The target was homoarginine-6-hydroxylase 2-ODD-C23.2 from Arabidopsis thaliana.

Target sequence: MVIYHRKVVFTYVRAKRFYHFLNIEMVTDFKSLLPVIDISPLLAKCDDFDMAEDAGVVEVVGKLDRACRDVGFFYVIGHGISDDLINKVKEMTHQFFELPYEEKLKIKITPTAGYRGYQRIGVNFTSGKQDMHEAIDCYREFKQGKHGDIGKVLEGPNQWPGNPQEYKDLMEKYIKLCTDLSRNILRGISLALGGSPYEFEGKMLRDPFWVMRIIGYPGVNQENVIGCGAHTDYGLLTLINQDDDKTALQVKNVDGDWIPAIPIPGSFICNIGDMLTILSNGVYQSTLHKVINNSPKYRVCVAFFYETNFEAEVEPLDIFKEKHPRKETSQVAKRVVYGQHLINKVLTTFANLVENS

Starting minibinder sequence: DERVKRLIEWAEELLKEAEELIKNGDLEEAIKAAEWLLLEVKYLIFLARMLMEQGDLEAARRLLQLATELINLAQEIVDLALKLNPDSEEAKRLLEEVKKLIDRLEQLLEEIKN

A model of the two together, with the target as the first chain:
Amino acid sequence: MVIYHRKVVFTYVRAKRFYHFLNIEMVTDFKSLLPVIDISPLLAKCDDFDMAEDAGVVEVVGKLDRACRDVGFFYVIGHGISDDLINKVKEMTHQFFELPYEEKLKIKITPTAGYRGYQRIGVNFTSGKQDMHEAIDCYREFKQGKHGDIGKVLEGPNQWPGNPQEYKDLMEKYIKLCTDLSRNILRGISLALGGSPYEFEGKMLRDPFWVMRIIGYPGVNQENVIGCGAHTDYGLLTLINQDDDKTALQVKNVDGDWIPAIPIPGSFICNIGDMLTILSNGVYQSTLHKVINNSPKYRVCVAFFYETNFEAEVEPLDIFKEKHPRKETSQVAKRVVYGQHLINKVLTTFANLVENS
Amino acid sequence: DERVKRLIEWAEELLKEAEELIKNGDLEEAIKAAEWLLLEVKYLIFLARMLMEQGDLEAARRLLQLATELINLAQEIVDLALKLNPDSEEAKRLLEEVKKLIDRLEQLLEEIKN
């Protein structure tokens, strides 16, 4: 049973290529693969008041629970976002990054632009090591004054490329769909933790901030170029839309091994972040991951980060403290103000960009 | 029990906020508040069902009465939005949701009587 299941579970995309060559039974180490979760049963019922009792939802919730307790990364299929839109996002991003450097600089990240905009290759560092990527940083837009003096730093519109001409409209549609998808996945995760569907939609969570990083990784002719150093994500949930034909994302599993996140066409890669770890009272742990580039081809990755409300003071939710009590030796999570942390990170990152330019 | 108290406080704050948004003519923001009112209704219904299973019918009735107030306000916002913009897809979606929640609420209130 287990050996048979492992042979079936290695991705059918890679299986197609290898079945023709090998005509042999291949043993794939199952702990070296990320789970693939069809969330369509969850999405069909996520707006129903009795979704928790639906057999299809219960099955998806079980898969989410296992994935989040184990590696904290999974593929999402059956998400309802069209392949055409997913691919157009990447295609238009390729077109922008192919522009001359001076054209990309027209939307350069600056304090007067609210720390939104383009960053050139090589100015980002993670854990003291240079990241070989370029990027566009985007944040949720908000009305002037909404988040007080702290939020003033990020006021203003995102700097969208004017070339390709339809980039802004495409990305704003995509962001809304990713926001809705993330919320619905979090309803499944809330159920997986033993709460109501809505535990991540309480007062401090129901008007979420979001961050988007639109990332280009230059092609390389050498091995093991760091595209993005090892880190965990800060928010609740991340949706990754990446090019299908290169494996560069690596994820650290519970045994401490780095495993590849092989792209599956039409899927999102989804992972949990630090705020979800806190809110779940430590039941789900955010996962170290990195990007290591070995390909001569340019690679695009669009990462959408679903966060808390800007003003959220993040601490374990009472229901999860009750259902998943921590041992006495566990550190009590320090109360974290999300917006303050975000602004501190934004200012520190920008200061480093200036220093390394 | 403490969660129920906080939930009621949040619902009352949201009700006041939504009423003020309507008075000030902030229709787009009022529609957003209607979405949050209906979310709160779903949460109240979930908790009321748990209380009914535990036999605490008086607490369940109080939650369902609060949910009725929230539904009525959300319906007012949605009806106004559709009057002002009949093609609003968000208001149409909210109207359908209101109808489903009213039906569920009536079902639960009838179950308490029996």

All structures and binding outcomes here came from computation, not from experiment.

## Candidate 1

The binder was mutated from W to L at position 10, and its predicted affinity was maintained. On helix 1, W10 had rested against the target's G202 and K203, whereas the smaller leucine reached only K203. Elsewhere, binder D26 gained a salt bridge to target K143, and binder K32 approached the similarly charged target R140. The large indole ring appeared dispensable. The starting design remained the template, the best design so far and the basis for the next candidate.

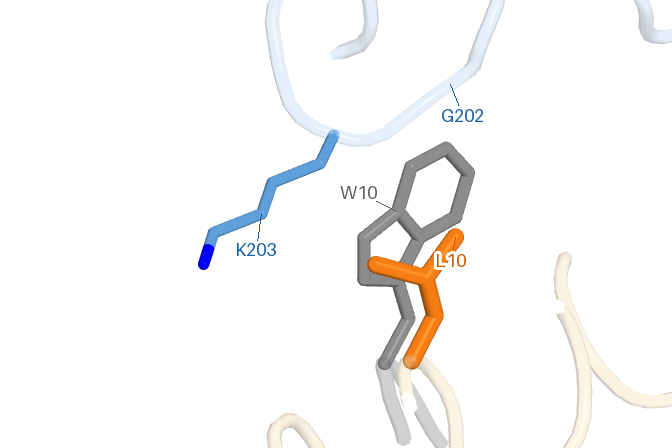
W to L at position 10 is shown near target G202 and K203, with the old side chain gray, the new one orange and target residues blue. The close-ups each come from a single predicted structure, whose polar contacts are dashed; the text follows the consensus of the predictions, so the two can differ.

## Candidate 2

Combining W to L at position 10 with A to L at position 30 was an affinity-neutral change in the modelled complex. Binder L10 again touched target K203. Position 30, on helix 2, made no lasting contact with either side chain, which probably explains why the added bulk mattered little. Neither mutation was kept.

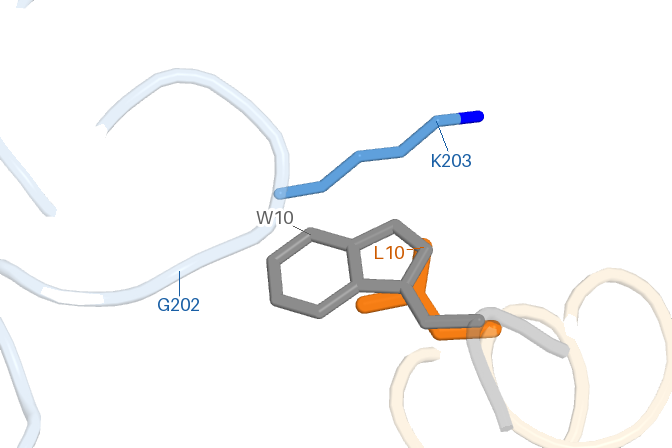
W to L at position 10 is shown beside target G202 and K203.

## Candidate 3

With W to Y at position 10 and W to E at position 36, the binder was predicted to engage the target far less strongly than the template did. W36, on helix 2, had lain against target R206 and D207. No reliable binding geometry emerged for the mutant, and it was discarded. Glutamate may have removed a broad packing surface while bringing negative charge near target D207, although that mutation was not tested alone.

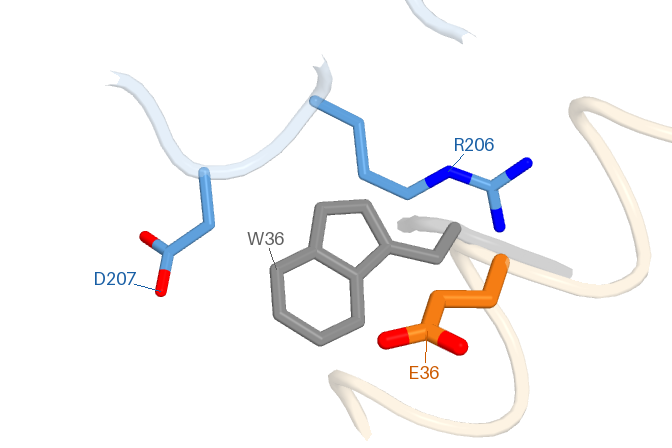
W to E at position 36 is shown with target R206 and D207.

## Candidate 4

The mutant carrying W to Y at position 10 and E to L at position 13 looked like a slight improvement in predicted binding. Binder Y10 packed against target K203 and R206 and formed a hydrogen bond to R206. One helical turn along, L13 replaced a salt bridge to target K203 with nonpolar contact. Tyrosine's combination of a ring and a polar group may have suited these long, basic side chains, but the mutations could not be credited separately. This candidate became the template.

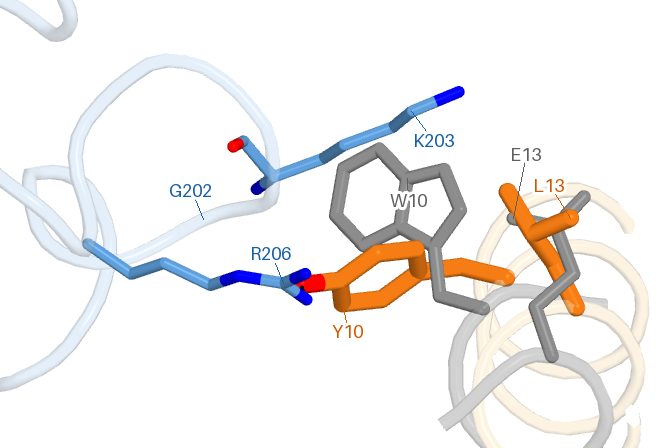
W to Y at position 10 and E to L at position 13 are shown with target G202, K203 and R206.

## Candidate 5

The joint effect of Y to R at position 10, L to E at position 13 and L to A at position 47 on predicted binding was neutral. Binder R10 lost the tyrosine's contacts, while E13 and E17 formed salt bridges to target K203. Position 47, on helix 2, had no persistent contact before or after. Among other shifts, binder R6 switched from target D318 to E322. Gains and losses seemed to cancel, and the template stood.

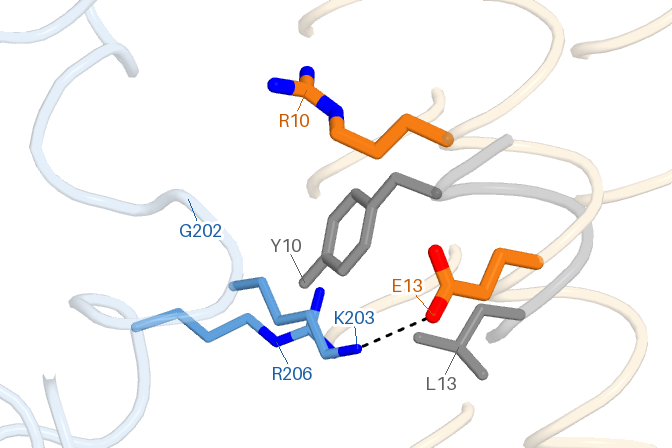
Y to R at position 10 and L to E at position 13 are shown with target G202, K203 and R206.

## Candidate 6

A variant with Y to I at position 10, L to E at position 13 and E to Y at position 17 tied with the template on computed affinity. On helix 1, I10 touched target K203 and E13 paired with its charge, but Y17 gave up a salt bridge to target R206. New bridges from binder E40 to target R206 and binder K32 to target D207 may have compensated. The template was retained.

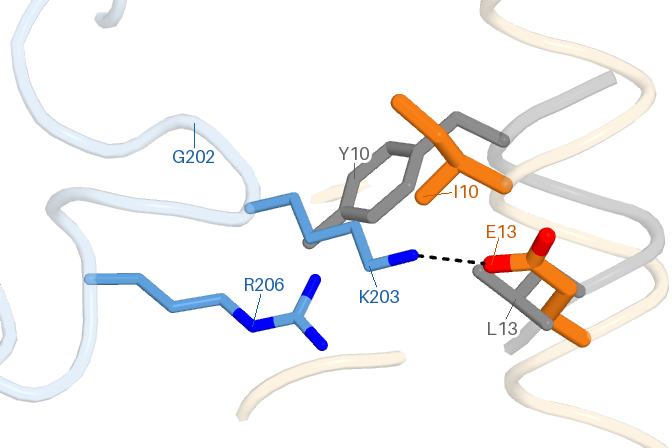
Y to I at position 10 and L to E at position 13 are shown near target G202, K203 and R206.

## Candidate 7

After mutation of L to K at position 39, K to V at position 42, R to H at position 49 and K to W at position 100, predicted affinity decreased sharply. On the template's helix 2, L39 and K42 had packed against target Y198, and R49 had formed salt bridges with target D50 and E53. K100, on helix 4, had only grazed target F49. The mutant could not be placed with confidence and was dropped. A charge at a packing position and weaker pairing with the acidic patch were both plausible causes.

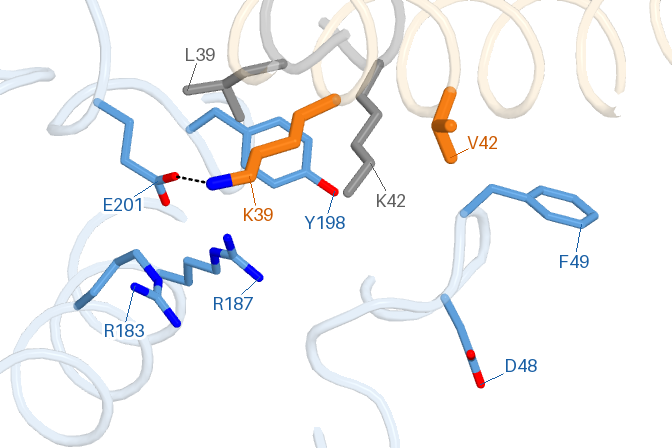
L to K at position 39 and K to V at position 42 are shown among target residues including F49, R187, Y198 and E201.

## Candidate 8

Together, Y to Q at position 10, W to D at position 36, L to R at position 39 and Y to M at position 43 made a strongly affinity-reducing change in the prediction. Binder W36, L39 and Y43 had covered much of the target loop from S196 to D207, with Y43 hydrogen-bonded to target E199. The mutant's placement was too uncertain to assign new contacts, and it was rejected. As with candidates 3 and 7, the result suggested that this face of helix 2 tolerated charged replacements poorly.

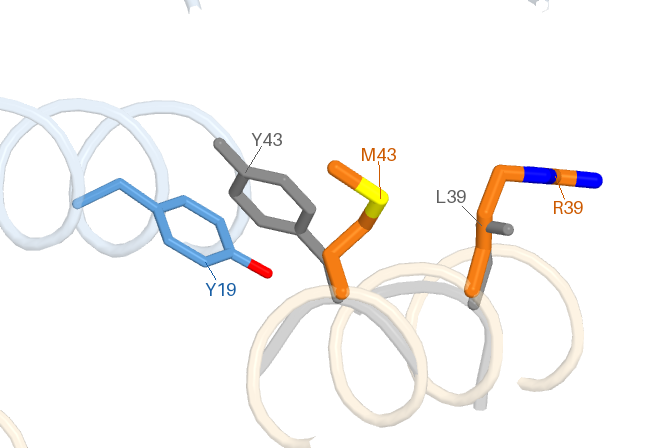
Y to M at position 43 and L to R at position 39 are shown with target Y19, with the old binder superimposed on the new pose.

## Candidate 9

With Y to M at position 10 and L to Y at position 13, the binder was expected to engage the target less strongly than the template did. M10 still touched target K203 but lost the packing and hydrogen bond to R206, and binder Y13 made no stable contact. Unlike candidates 5 and 6, this one had no E13 salt bridge, which might have offset the loss. It was set aside.

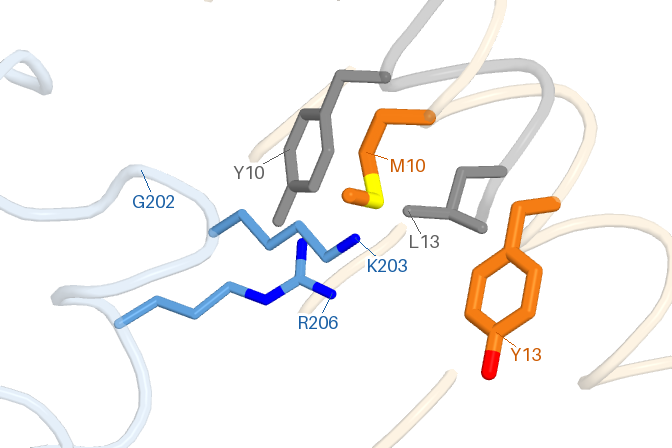
Y to M at position 10 and L to Y at position 13 are shown with target G202, K203 and R206.

## Candidate 10

This mutant combined Y to A at position 10, L to E at position 13, A to L at position 30, L to E at position 47 and L to A at position 101. It looked like a large improvement in predicted binding and became the template.

Binder E13 both packed against target K203 and formed a salt bridge with it, while A10 and L30 made no lasting contact. On helix 4, A101 still touched target F49. Binder I45 now reached F49 too, binder K42 hydrogen-bonded to the backbone of target D47, and binder R6 paired with target E322.

The smaller residue at 101 may have let the target's F49 loop settle against helix 2, but no mutation was isolated. Indeed, binder E47 sat near target E199, an apparently unfavorable pairing of like charges.

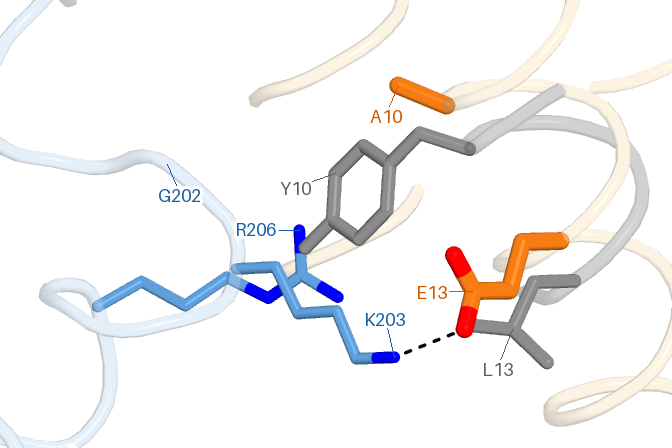
Y to A at position 10 and L to E at position 13 are shown with target G202, K203 and R206.

## Candidate 11

The effect of L to I at position 39 with I to F at position 45 on computed binding was positive. On helix 2, I39 preserved the contacts with target Y198 and E201, and F45 offered an aromatic partner to target F49. Binder W36 gained a hydrogen bond to the backbone of target R206, and binder K100 replaced A101 against F49. A better nonpolar fit was a reasonable inference, though either mutation could have supplied it. Both entered the template.

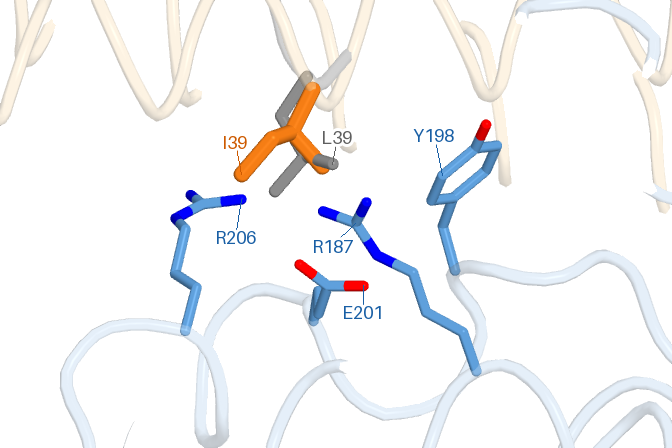
L to I at position 39 is shown with target R187, Y198, E201 and R206.

## Candidate 12

The variant with A to R at position 10 tied with the template on predicted affinity. Where alanine had made no regular contact, arginine hydrogen-bonded to the backbone of target Y198 and E201 and touched G202. However, it approached the positive target R206, and binder R3 lost its contacts with target E199 and I319. These costs may have balanced the new bonds, and the mutation was not kept.

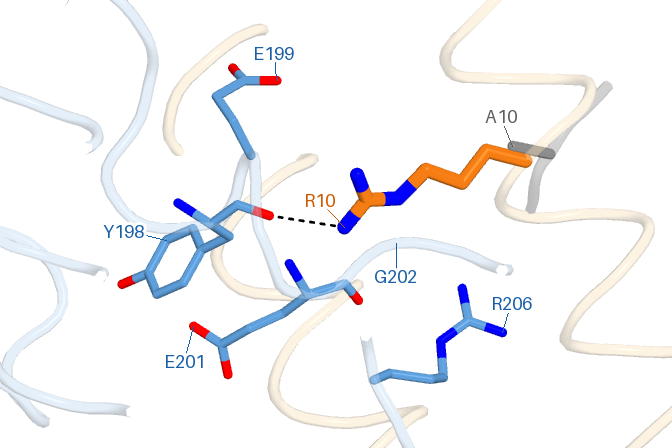
A to R at position 10 is shown with target Y198, E199, E201, G202 and R206.

## Candidate 13

With I to L at position 39, F to I at position 45 and E to Y at position 47, predicted affinity decreased slightly. Binder L39 and I45 kept the same target partners, while Y47 replaced a like-charge pairing with a hydrogen bond to target E199 and packed against S196. Reversing the mutations of candidate 11 probably cost more than tyrosine returned. The template was unchanged.

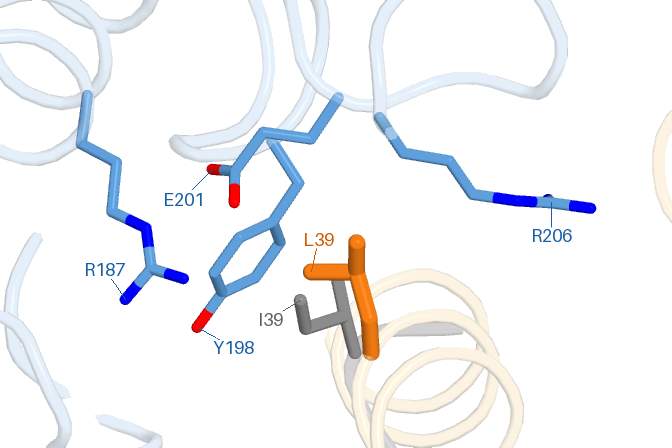
I to L at position 39 is shown with target R187, Y198, E201 and R206.

## Candidate 14

Pairing E to R at position 9 with A to R at position 10 was affinity-neutral in the model. Position 9, on helix 1, held no consistent contact with either charge. R10 repeated its backbone hydrogen bonds and its approach to target R206, while binder E13 lost its salt bridge to target K203. The new bonds again brought no evident benefit, and neither mutation was adopted.

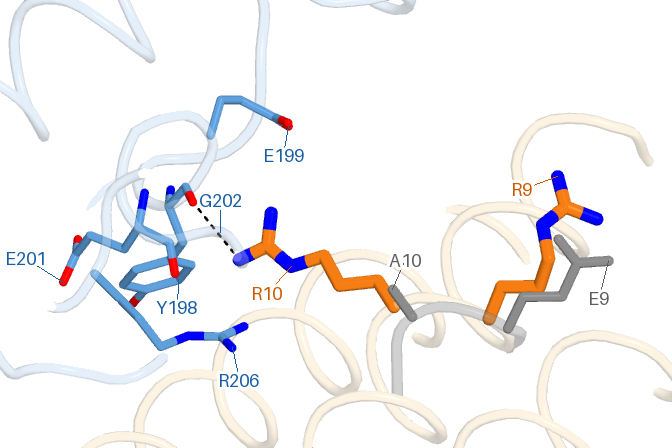
E to R at position 9 and A to R at position 10 are shown with target Y198, E199, E201, G202 and R206.

## Candidate 15

With A to R at position 10 and E to Y at position 47, the binder was predicted to engage the target about as strongly as the template did. R10 behaved as in candidate 12. Binder Y47 touched target S196 and I319 and hydrogen-bonded to E199 and the S196 backbone, but binder E17 lost its bridge to target R206. Comparison with candidate 12 suggested that tyrosine added little despite its contacts. The template stayed in place.

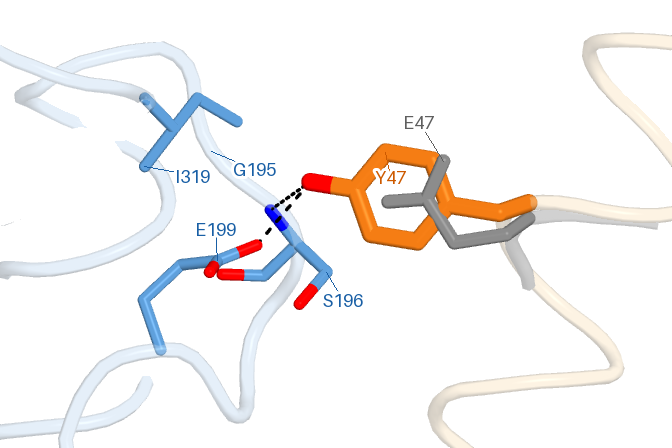
E to Y at position 47 is shown with target G195, S196, E199 and I319.

## The resulting design

Candidate 11 was the best overall, with far better predicted binding than the start. It differed from the starting binder in carrying A10, L30, I39, F45, E47 and A101.

Final sequence: DERVKRLIEAAEELLKEAEELIKNGDLEELIKAAEWLLIEVKYLFFEARMLMEQGDLEAARRLLQLATELINLAQEIVDLALKLNPDSEEAKRLLEEVKKAIDRLEQLLEEIKN

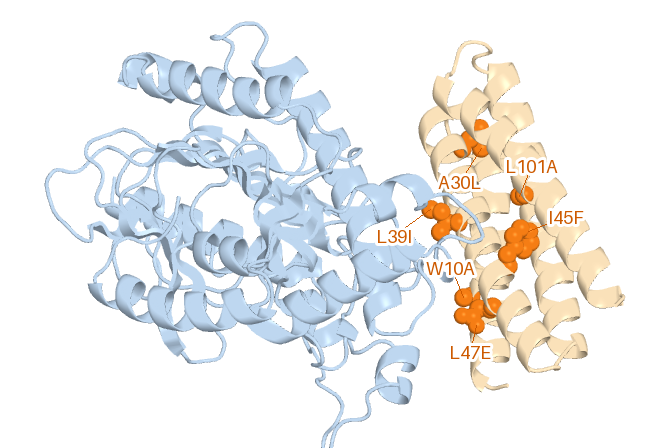
The final complex is shown with the target pale blue, the binder pale orange and side chains that differ from the start as orange spheres.

The predictions favored an aromatic and nonpolar face on binder helix 2: W36 against target R206 and D207, I39 and Y43 around target Y198, F45 against target F49, and F46 against target S196 and P197. Complementary charges surrounded this face. Binder E13, E17 and D26 paired with target K203, R206 and K143, respectively, while binder R3, R6, R49 and R104 met acidic target residues.

Binder position 10 needed no large side chain, and extra hydrogen bonds from positions 10 and 47 did not improve the final template. The predictions argued most strongly against mutation sets that put charges at binder positions 36 or 39, although those substitutions were only examined alongside others.